Designing a nanobody against a bacterial RNA-binding protein

The target is a bacterial RNA-binding protein, or one domain of it: MSTTTRNVTLSKQPVELYKILKFEGLCSSGGAAKAAVDGGLVKVNGVVETQKRKQINAGDTVTFANETLLLKLLE

The starting nanobody is: QVQLVESGGGLVQAGGSLRLSCAASGSTLPPEFSGWYRQAPGKQRDFLAVIFSSGRTYYADSVKGRFTISRDNAKNTAYLQMNSLKVEDTAVYYCAAYISNDDDALYWGQGTQVTVSS

Backbone model:
């Protein structure tokens, strides 16, 4: 399975890590997103992140499974 | 109460194989995702593999190509097939699962010891 990368536009920053997973459809619920972060399934800027409420800004990357999100700010 | 029980651990020679099982009880729903982790003495718990209800899998680089995660929804059981085992794979292996009707917590098994001898 190849790794995929896509752009995600933030309407505001910062945004909590678990919310990004939920809003982008990578997890079915906020609970699933928090559990995924707690379980070490998520990387921020290439490093495993376990803080489910980690503050994420434009310029950050979020990787879950084989999918990487490049966060961009909405104009 | 949801309980996860690992089995299949033990002593194996380097180059050998083991299959671990993780049976979930106390829930009528299959896990949204199930994963395997390990922890060697004095080290952090390491992620190994995860399988989602969709069937998608993801592996840590250290085990990719040697370990295979699978699940049997009828038995509510996840499996980890471990091939080409190395002494460095010696650890306590834990399964974890997220079940969608629960709060935001992962459920963890108690662990099963895997020892790889040279």
């Amino acid at each position: 399975m190849s790794t995929t990368t896509r752009n995600v536009t933030l309407s505001k920053q910062p945004v909590e890590l678990y919310k990004i997973l939920k809003f982008e459809g990578l997890c079915s619920s906020g609970g699933a997103a928090k559990a995924a972060v707690d379980g070490g399934l998520v990387k921020v800027n290439g490093v495993v992140e376990t803080q489910k409420r980690k503050q994420i800004n434009a310029g950050d990357t979020v990787t879950f499974a084989n999918e990487t999100l490049l966060l961009k700010l909405l104009e | 109460q949801v309980q996860l029980v690992e089995s299949g651990g033990g002593l194996v020679q380097a180059g050998g194989s083991l299959r671990l099982s993780c049976a979930a009880s106390g829930s009528t729903l299959p896990p949204e995702f199930s994963g395997w982790y390990r922890q060697a003495p004095g080290k952090q718990r390491d992620f190994l593999a995860v399988i989602f209800s969709s069937g998608r899998t993801y592996y840590a680089d250290s085990v990719k190509g040697r370990f295979t995660i699978s699940r049997d929804n009828a038995k509510n059981t996840a499996y980890l097939q471990m091939n080409s085992l190395k002494v460095e794979d010696t650890a306590v292996y834990y399964c974890a699962a997220y079940i969608s009707n629960d709060d935001d917590a992962l459920y963890w098994g108690q662990g099963t010891q895997v020892t790889v001898s040279s």

Numbering is sequential along each chain, and residues are the binder's unless marked as the target's. F33, Y98 and L106 gather around helical target A35, while D104 pairs with target K34 and E32 hydrogen-bonds to target S28. The framework meets target G39 and L41, and CDR2 covers target F64 to N66. All structures and binding effects here are computed, not measured, and may be mistaken. Each mutant is made from and compared with the incumbent, the best design so far.

What follows from R56->I, at a CDR2 site without steady contact, and D104->T, at CDR3's salt bridge to target K34?

Prediction: The score is about level, so the incumbent stays. T104 rests against target K34, perhaps offsetting the lost charge pair.

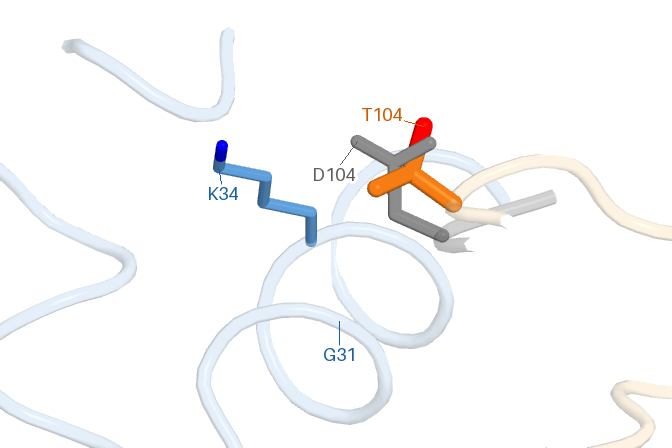
D104->T near target G31 and K34, with the old side chain gray, the new orange and the target blue. Throughout, dashed lines are the polar contacts of just the one model drawn; only those that persist from model to model count as bonds in the text.

How does T57->V, off the interface in CDR2, fare with Y98->H, where CDR3 lies against target G31, A32 and A35?

Prediction: Computed binding hardly moves, and neither substitution is kept. H98 touches the same residues, suggesting another flat ring can cover these small helix residues.

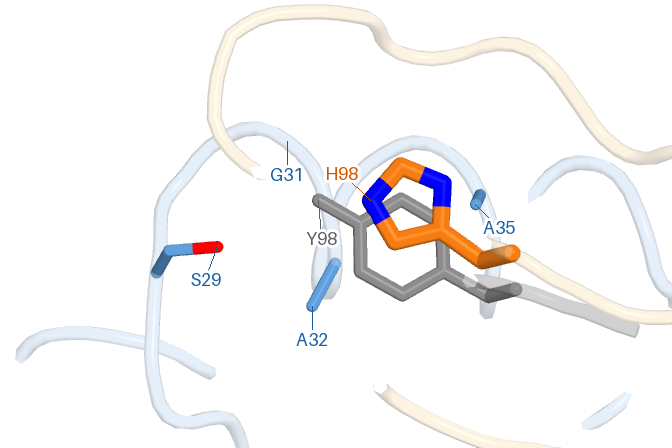
Y98->H beside target S29, G31, A32 and A35.

Neither S34 in CDR1 nor N101 in CDR3 steadily touches the target. What do S34->T and N101->D do?

Prediction: The mutant roughly ties the incumbent, which stays. Both new side chains also lack steady contacts, probably explaining the tie.

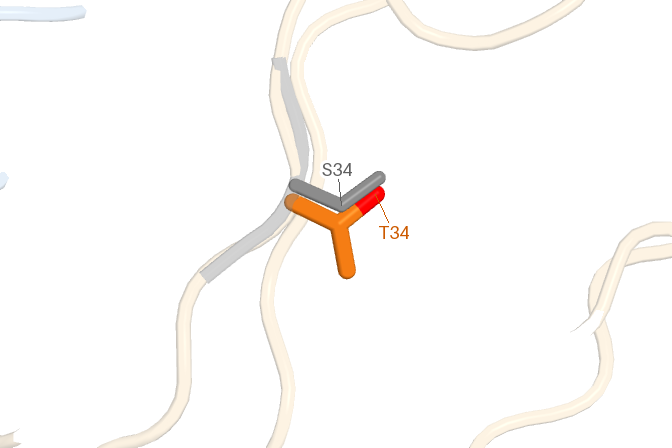
S34->T, with no target residue close enough to draw.

What if E32->Y in CDR1 and D104->L replace the partners of target S28 and K34?

Prediction: This scores below the incumbent. No reliable pose emerges, but giving up both a hydrogen bond and a salt bridge may be the cost.

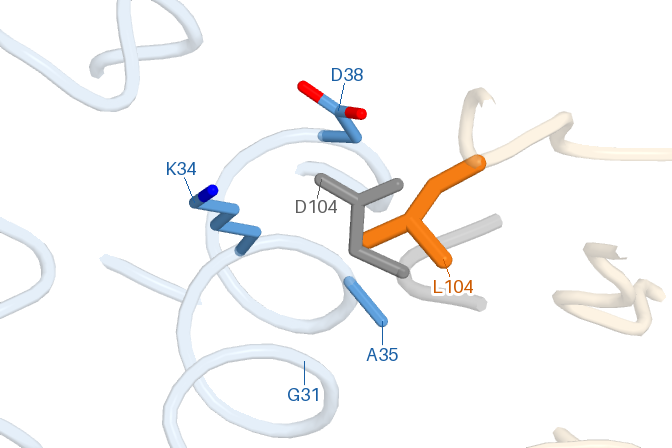
D104->L near target G31, K34, A35 and D38.

How about R56->T, at a site lacking steady contact, with Y98->T, replacing the ring on the target helix?

Prediction: Computed binding goes down. The pose is uncertain, though short, branched threonine plausibly covers less helix than a ring.

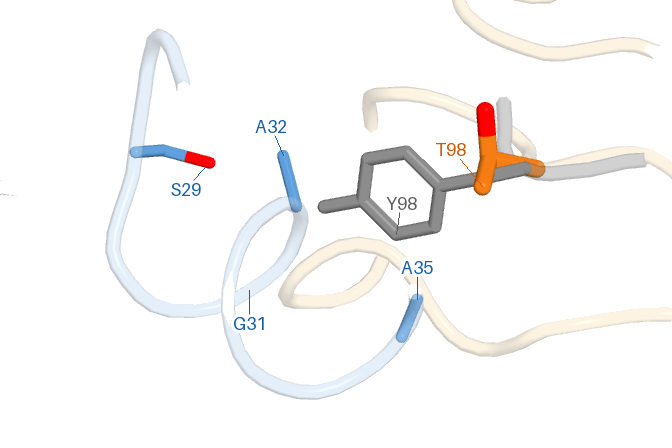
Y98->T laid onto the earlier pose, near target S29, G31, A32 and A35.

What happens when Y98->R replaces that ring and D104->Y replaces the acid facing target K34?

Prediction: The mutant is inferior by the score. Its placement is unresolved; adding positive charge and removing negative charge near a target lysine may be unfavorable.

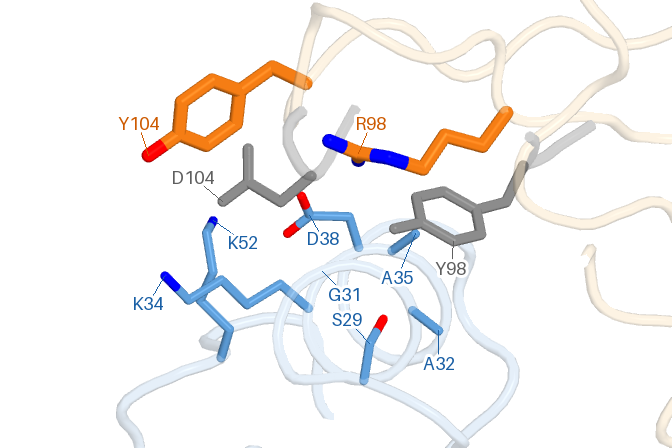
Y98->R and D104->Y near target G31, A32, K34 and A35.

E32 bonds to target S28, and L106 in CDR3 leans on target A35. What comes of E32->T with L106->V?

Prediction: The pair scores below the incumbent. With no dependable pose, one can only suspect that the shorter side chains miss their partners.

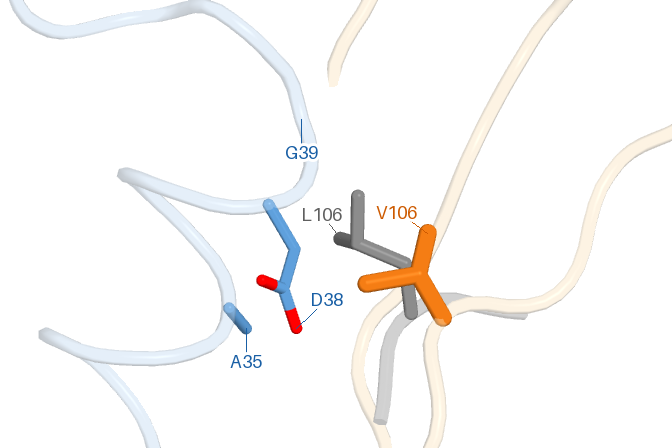
L106->V near target A35, D38 and G39.

F33 in CDR1 touches target A35, A36 and L41. How does F33->L fare with L106->H, also at target A35?

Prediction: Computed binding falls. The geometry is unsettled, but a smaller side chain and a more polar one may suit this nonpolar patch less well.

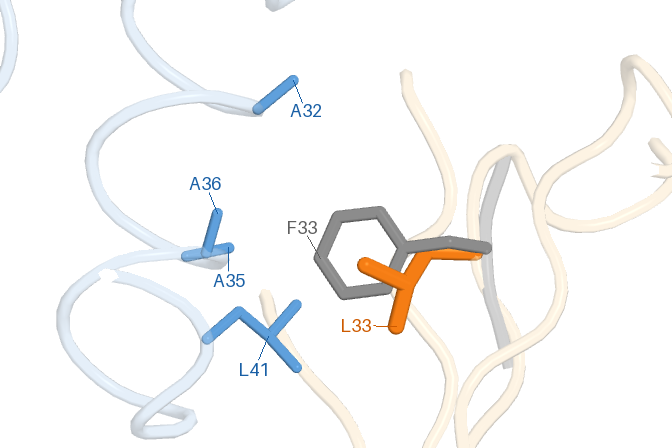
F33->L laid onto the earlier pose, near target A32, A35, A36 and L41.

Y58 in CDR2 rests on target A65 and N66. What about Y58->N with D104->H, opposite target K34?

Prediction: This scores far above the incumbent and replaces it. N58 hydrogen-bonds to the target A65 backbone, and H104 lies against target G31 and K34. E32 gains a hydrogen bond to target S29, R56 gains one to the target G25 backbone, and F47 reaches target N66. A compact amide may let CDR2 settle closer, though neither substitution is tested alone.

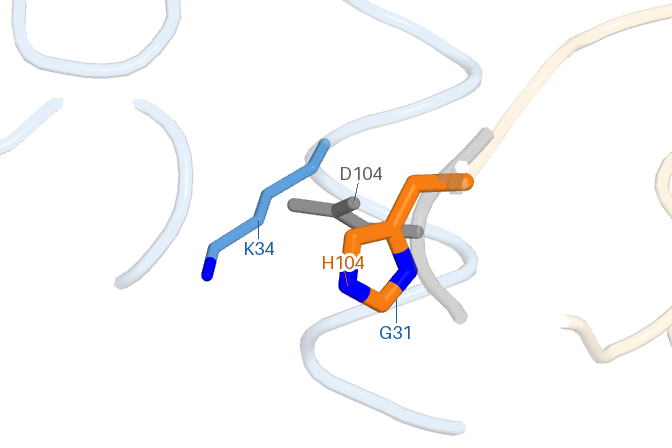
D104->H beside target G31 and K34.

H104 now touches target G31 and K34, while its CDR3 neighbor A105 grazes target A35. What do H104->E and A105->I bring?

Prediction: Computed binding goes up, and both carry forward. E104 lies along target K34 and forms a salt bridge, while I105 still only brushes target A35. Glutamate may combine reach with charge pairing, although isoleucine could contribute.

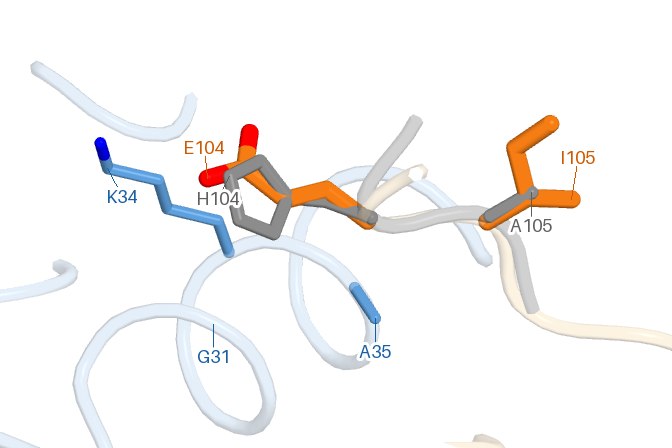
H104->E and A105->I near target G31, K34 and A35.

F33 now meets target A32 and L41, and Y98 still covers the target helix. What follows from F33->P and Y98->F?

Prediction: The mutant is far inferior by the score. No trustworthy pose results. Proline removes an aromatic ring and constrains the backbone, making it the likelier cause, but losing tyrosine's hydroxyl may matter too.

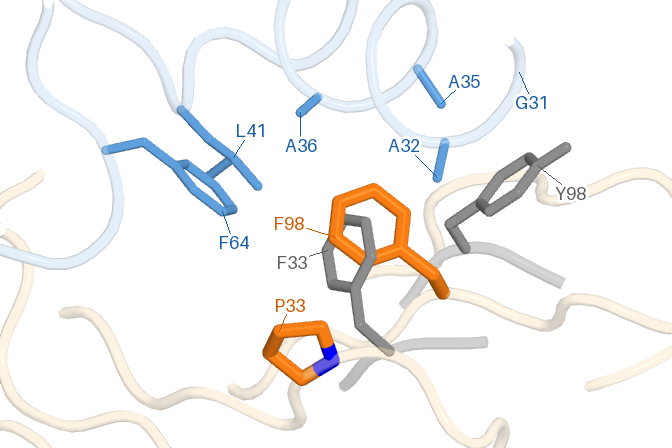
F33->P and Y98->F near target G31, A32, A35, L41 and F64.

F52 in CDR2 contacts target F64, and L106 now spans target A35, G39 and L41. How do F52->L and L106->E fare?

Prediction: Computed binding drops sharply. The pose is unclear, but losing an aromatic pairing and putting charge on a nonpolar surface could both hurt.

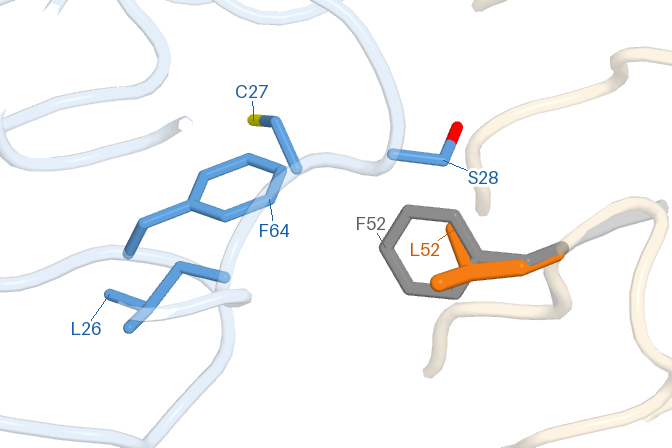
F52->L laid onto the earlier pose, near target L26, C27, S28 and F64.

What about S34->T with D102->P in CDR3, where neither old residue makes steady contact?

Prediction: The mutant is superior by the score and becomes the incumbent. Neither new residue engages the target. E104 shifts its packing from target K34 to target G31, keeping the salt bridge, and R56 loses a hydrogen bond to the target L26 backbone. These contacts do not explain the gain. Since S34->T appeared in an earlier tie, proline stiffening CDR3 is one guess.

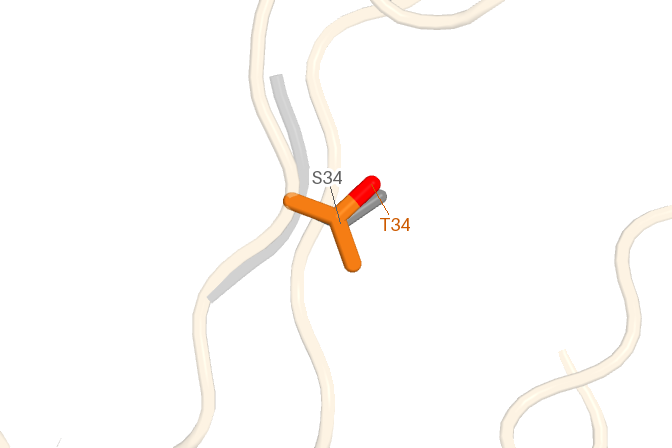
S34->T, with no target residue within drawing range.

What if F52->L and Y98->T replace the rings on target F64 and the target helix?

Prediction: This scores far below the incumbent. L52 merely skims target G25 and L26, and T98 retains only target A35. E32 loses its bond to target S29. New contacts with target S28, A32 and A36 apparently cannot make up for the lost aromatic coverage.

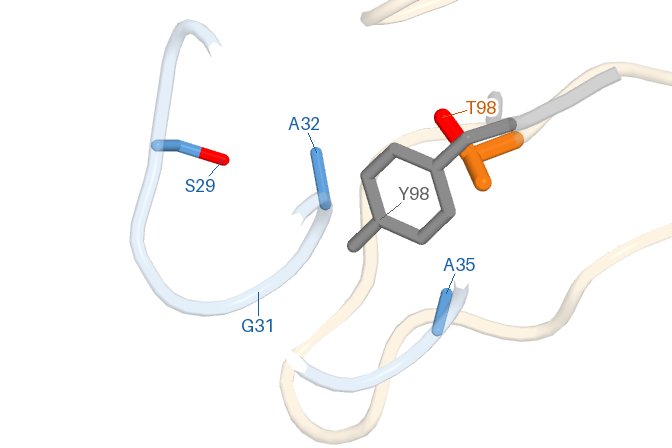
Y98->T near target S29, G31, A32 and A35.

R56 lightly brushes target G25, L26 and E67, while L106 covers target A35, G39 and L41. What do R56->K and L106->M do?

Prediction: Computed binding declines. K56 has no lasting contact and M106 misses target G39, suggesting that shape matters even when charge and hydrophobicity are preserved.

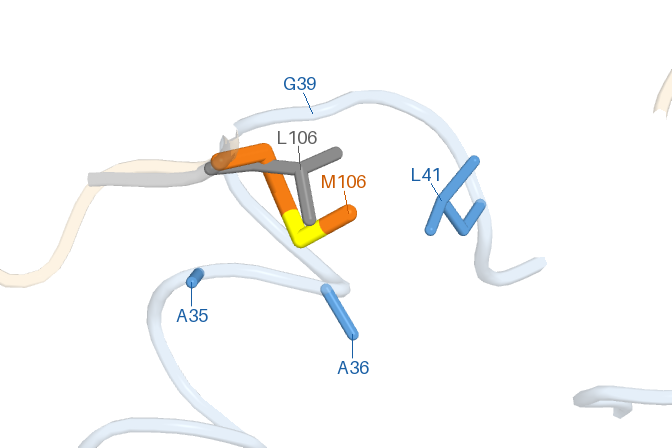
L106->M near target A35, A36, G39 and L41.

N58 bonds to the target A65 backbone, and I105 grazes target A35. What comes of the reversions N58->Y and I105->A?

Prediction: By the score, the result is much inferior. Y58 touches target A65 without the hydrogen bond, and A105 has no steady contact. F33, F47 and V50 lose target F64, N66 and A65, respectively, so tyrosine's bulk may hold this face away.

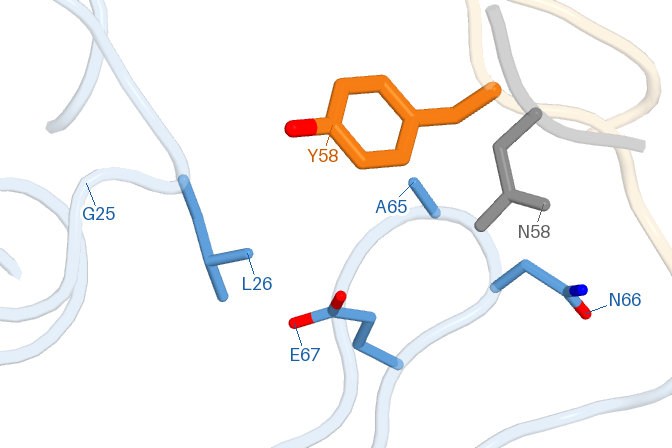
N58->Y near target G25, L26, A65, N66 and E67.

How do E104->S, at the salt bridge to target K34, and L106->N, over target A35, G39 and L41, fare?

Prediction: Computed binding goes down steeply. The binder cannot be reliably placed; short polar residues probably supply neither the charge pair nor the nonpolar cover.

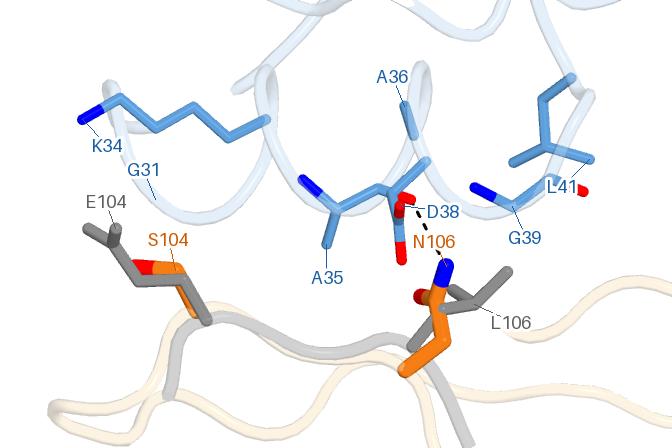
E104->S and L106->N near target G31, K34, A35, G39 and L41.

E32 hydrogen-bonds to target S28 and S29, and R56 skims target G25, L26 and E67. What about E32->S with R56->N?

Prediction: The mutant scores far below the incumbent. Its pose is doubtful, but serine may be too short to span both target serines, and losing arginine could add to the cost.

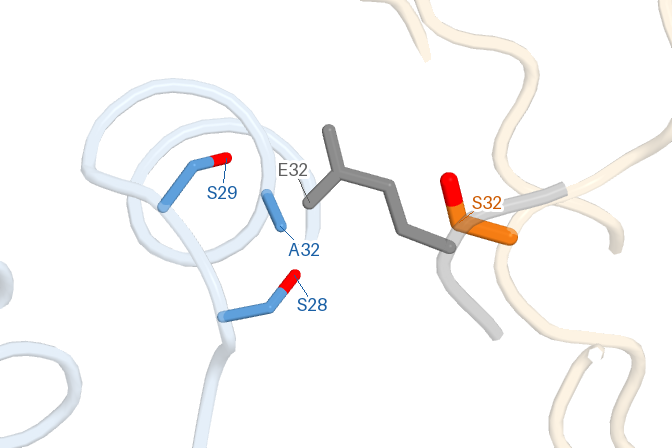
E32->S near target S28, S29 and A32.

The best design carries S34->T, Y58->N, D102->P, D104->E and A105->I, scores far above the start and has a confidently predicted interface: QVQLVESGGGLVQAGGSLRLSCAASGSTLPPEFTGWYRQAPGKQRDFLAVIFSSGRTNYADSVKGRFTISRDNAKNTAYLQMNSLKVEDTAVYYCAAYISNPDEILYWGQGTQVTVSS

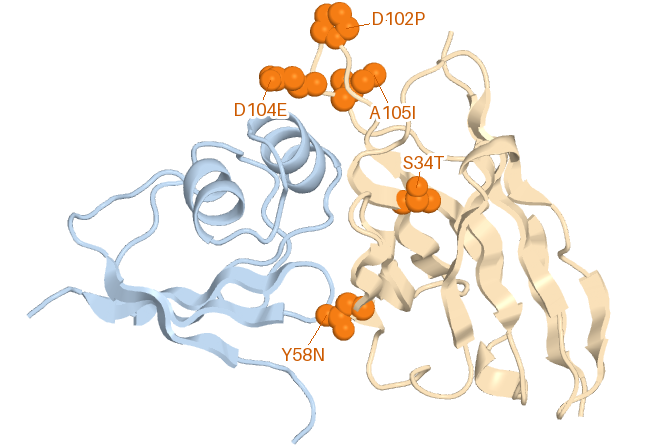
The final complex, target pale blue and binder pale orange, with side chains that differ from the start as orange spheres.

The predictions favor a nonpolar center: aromatic F33 and F52 at target F64, a ring at 98 over target G31, A32 and A35, and leucine at 106 across target A35, G39 and L41. Framework Y37 and W108 also cover target L41. Around this center they favor E32 for target S28 and S29, compact N58 for the target A65 backbone, and E104 for target K34, although uncharged threonine and histidine were tolerated there. R45 adds a hydrogen bond to the target G39 backbone, while D61 and the Y59 backbone bond to target N66.

Because substitutions came in pairs, each preference is an inference. The predictions argue against removing the central rings, shortening E32, restoring tyrosine at 58, or making 106 smaller, polar or charged.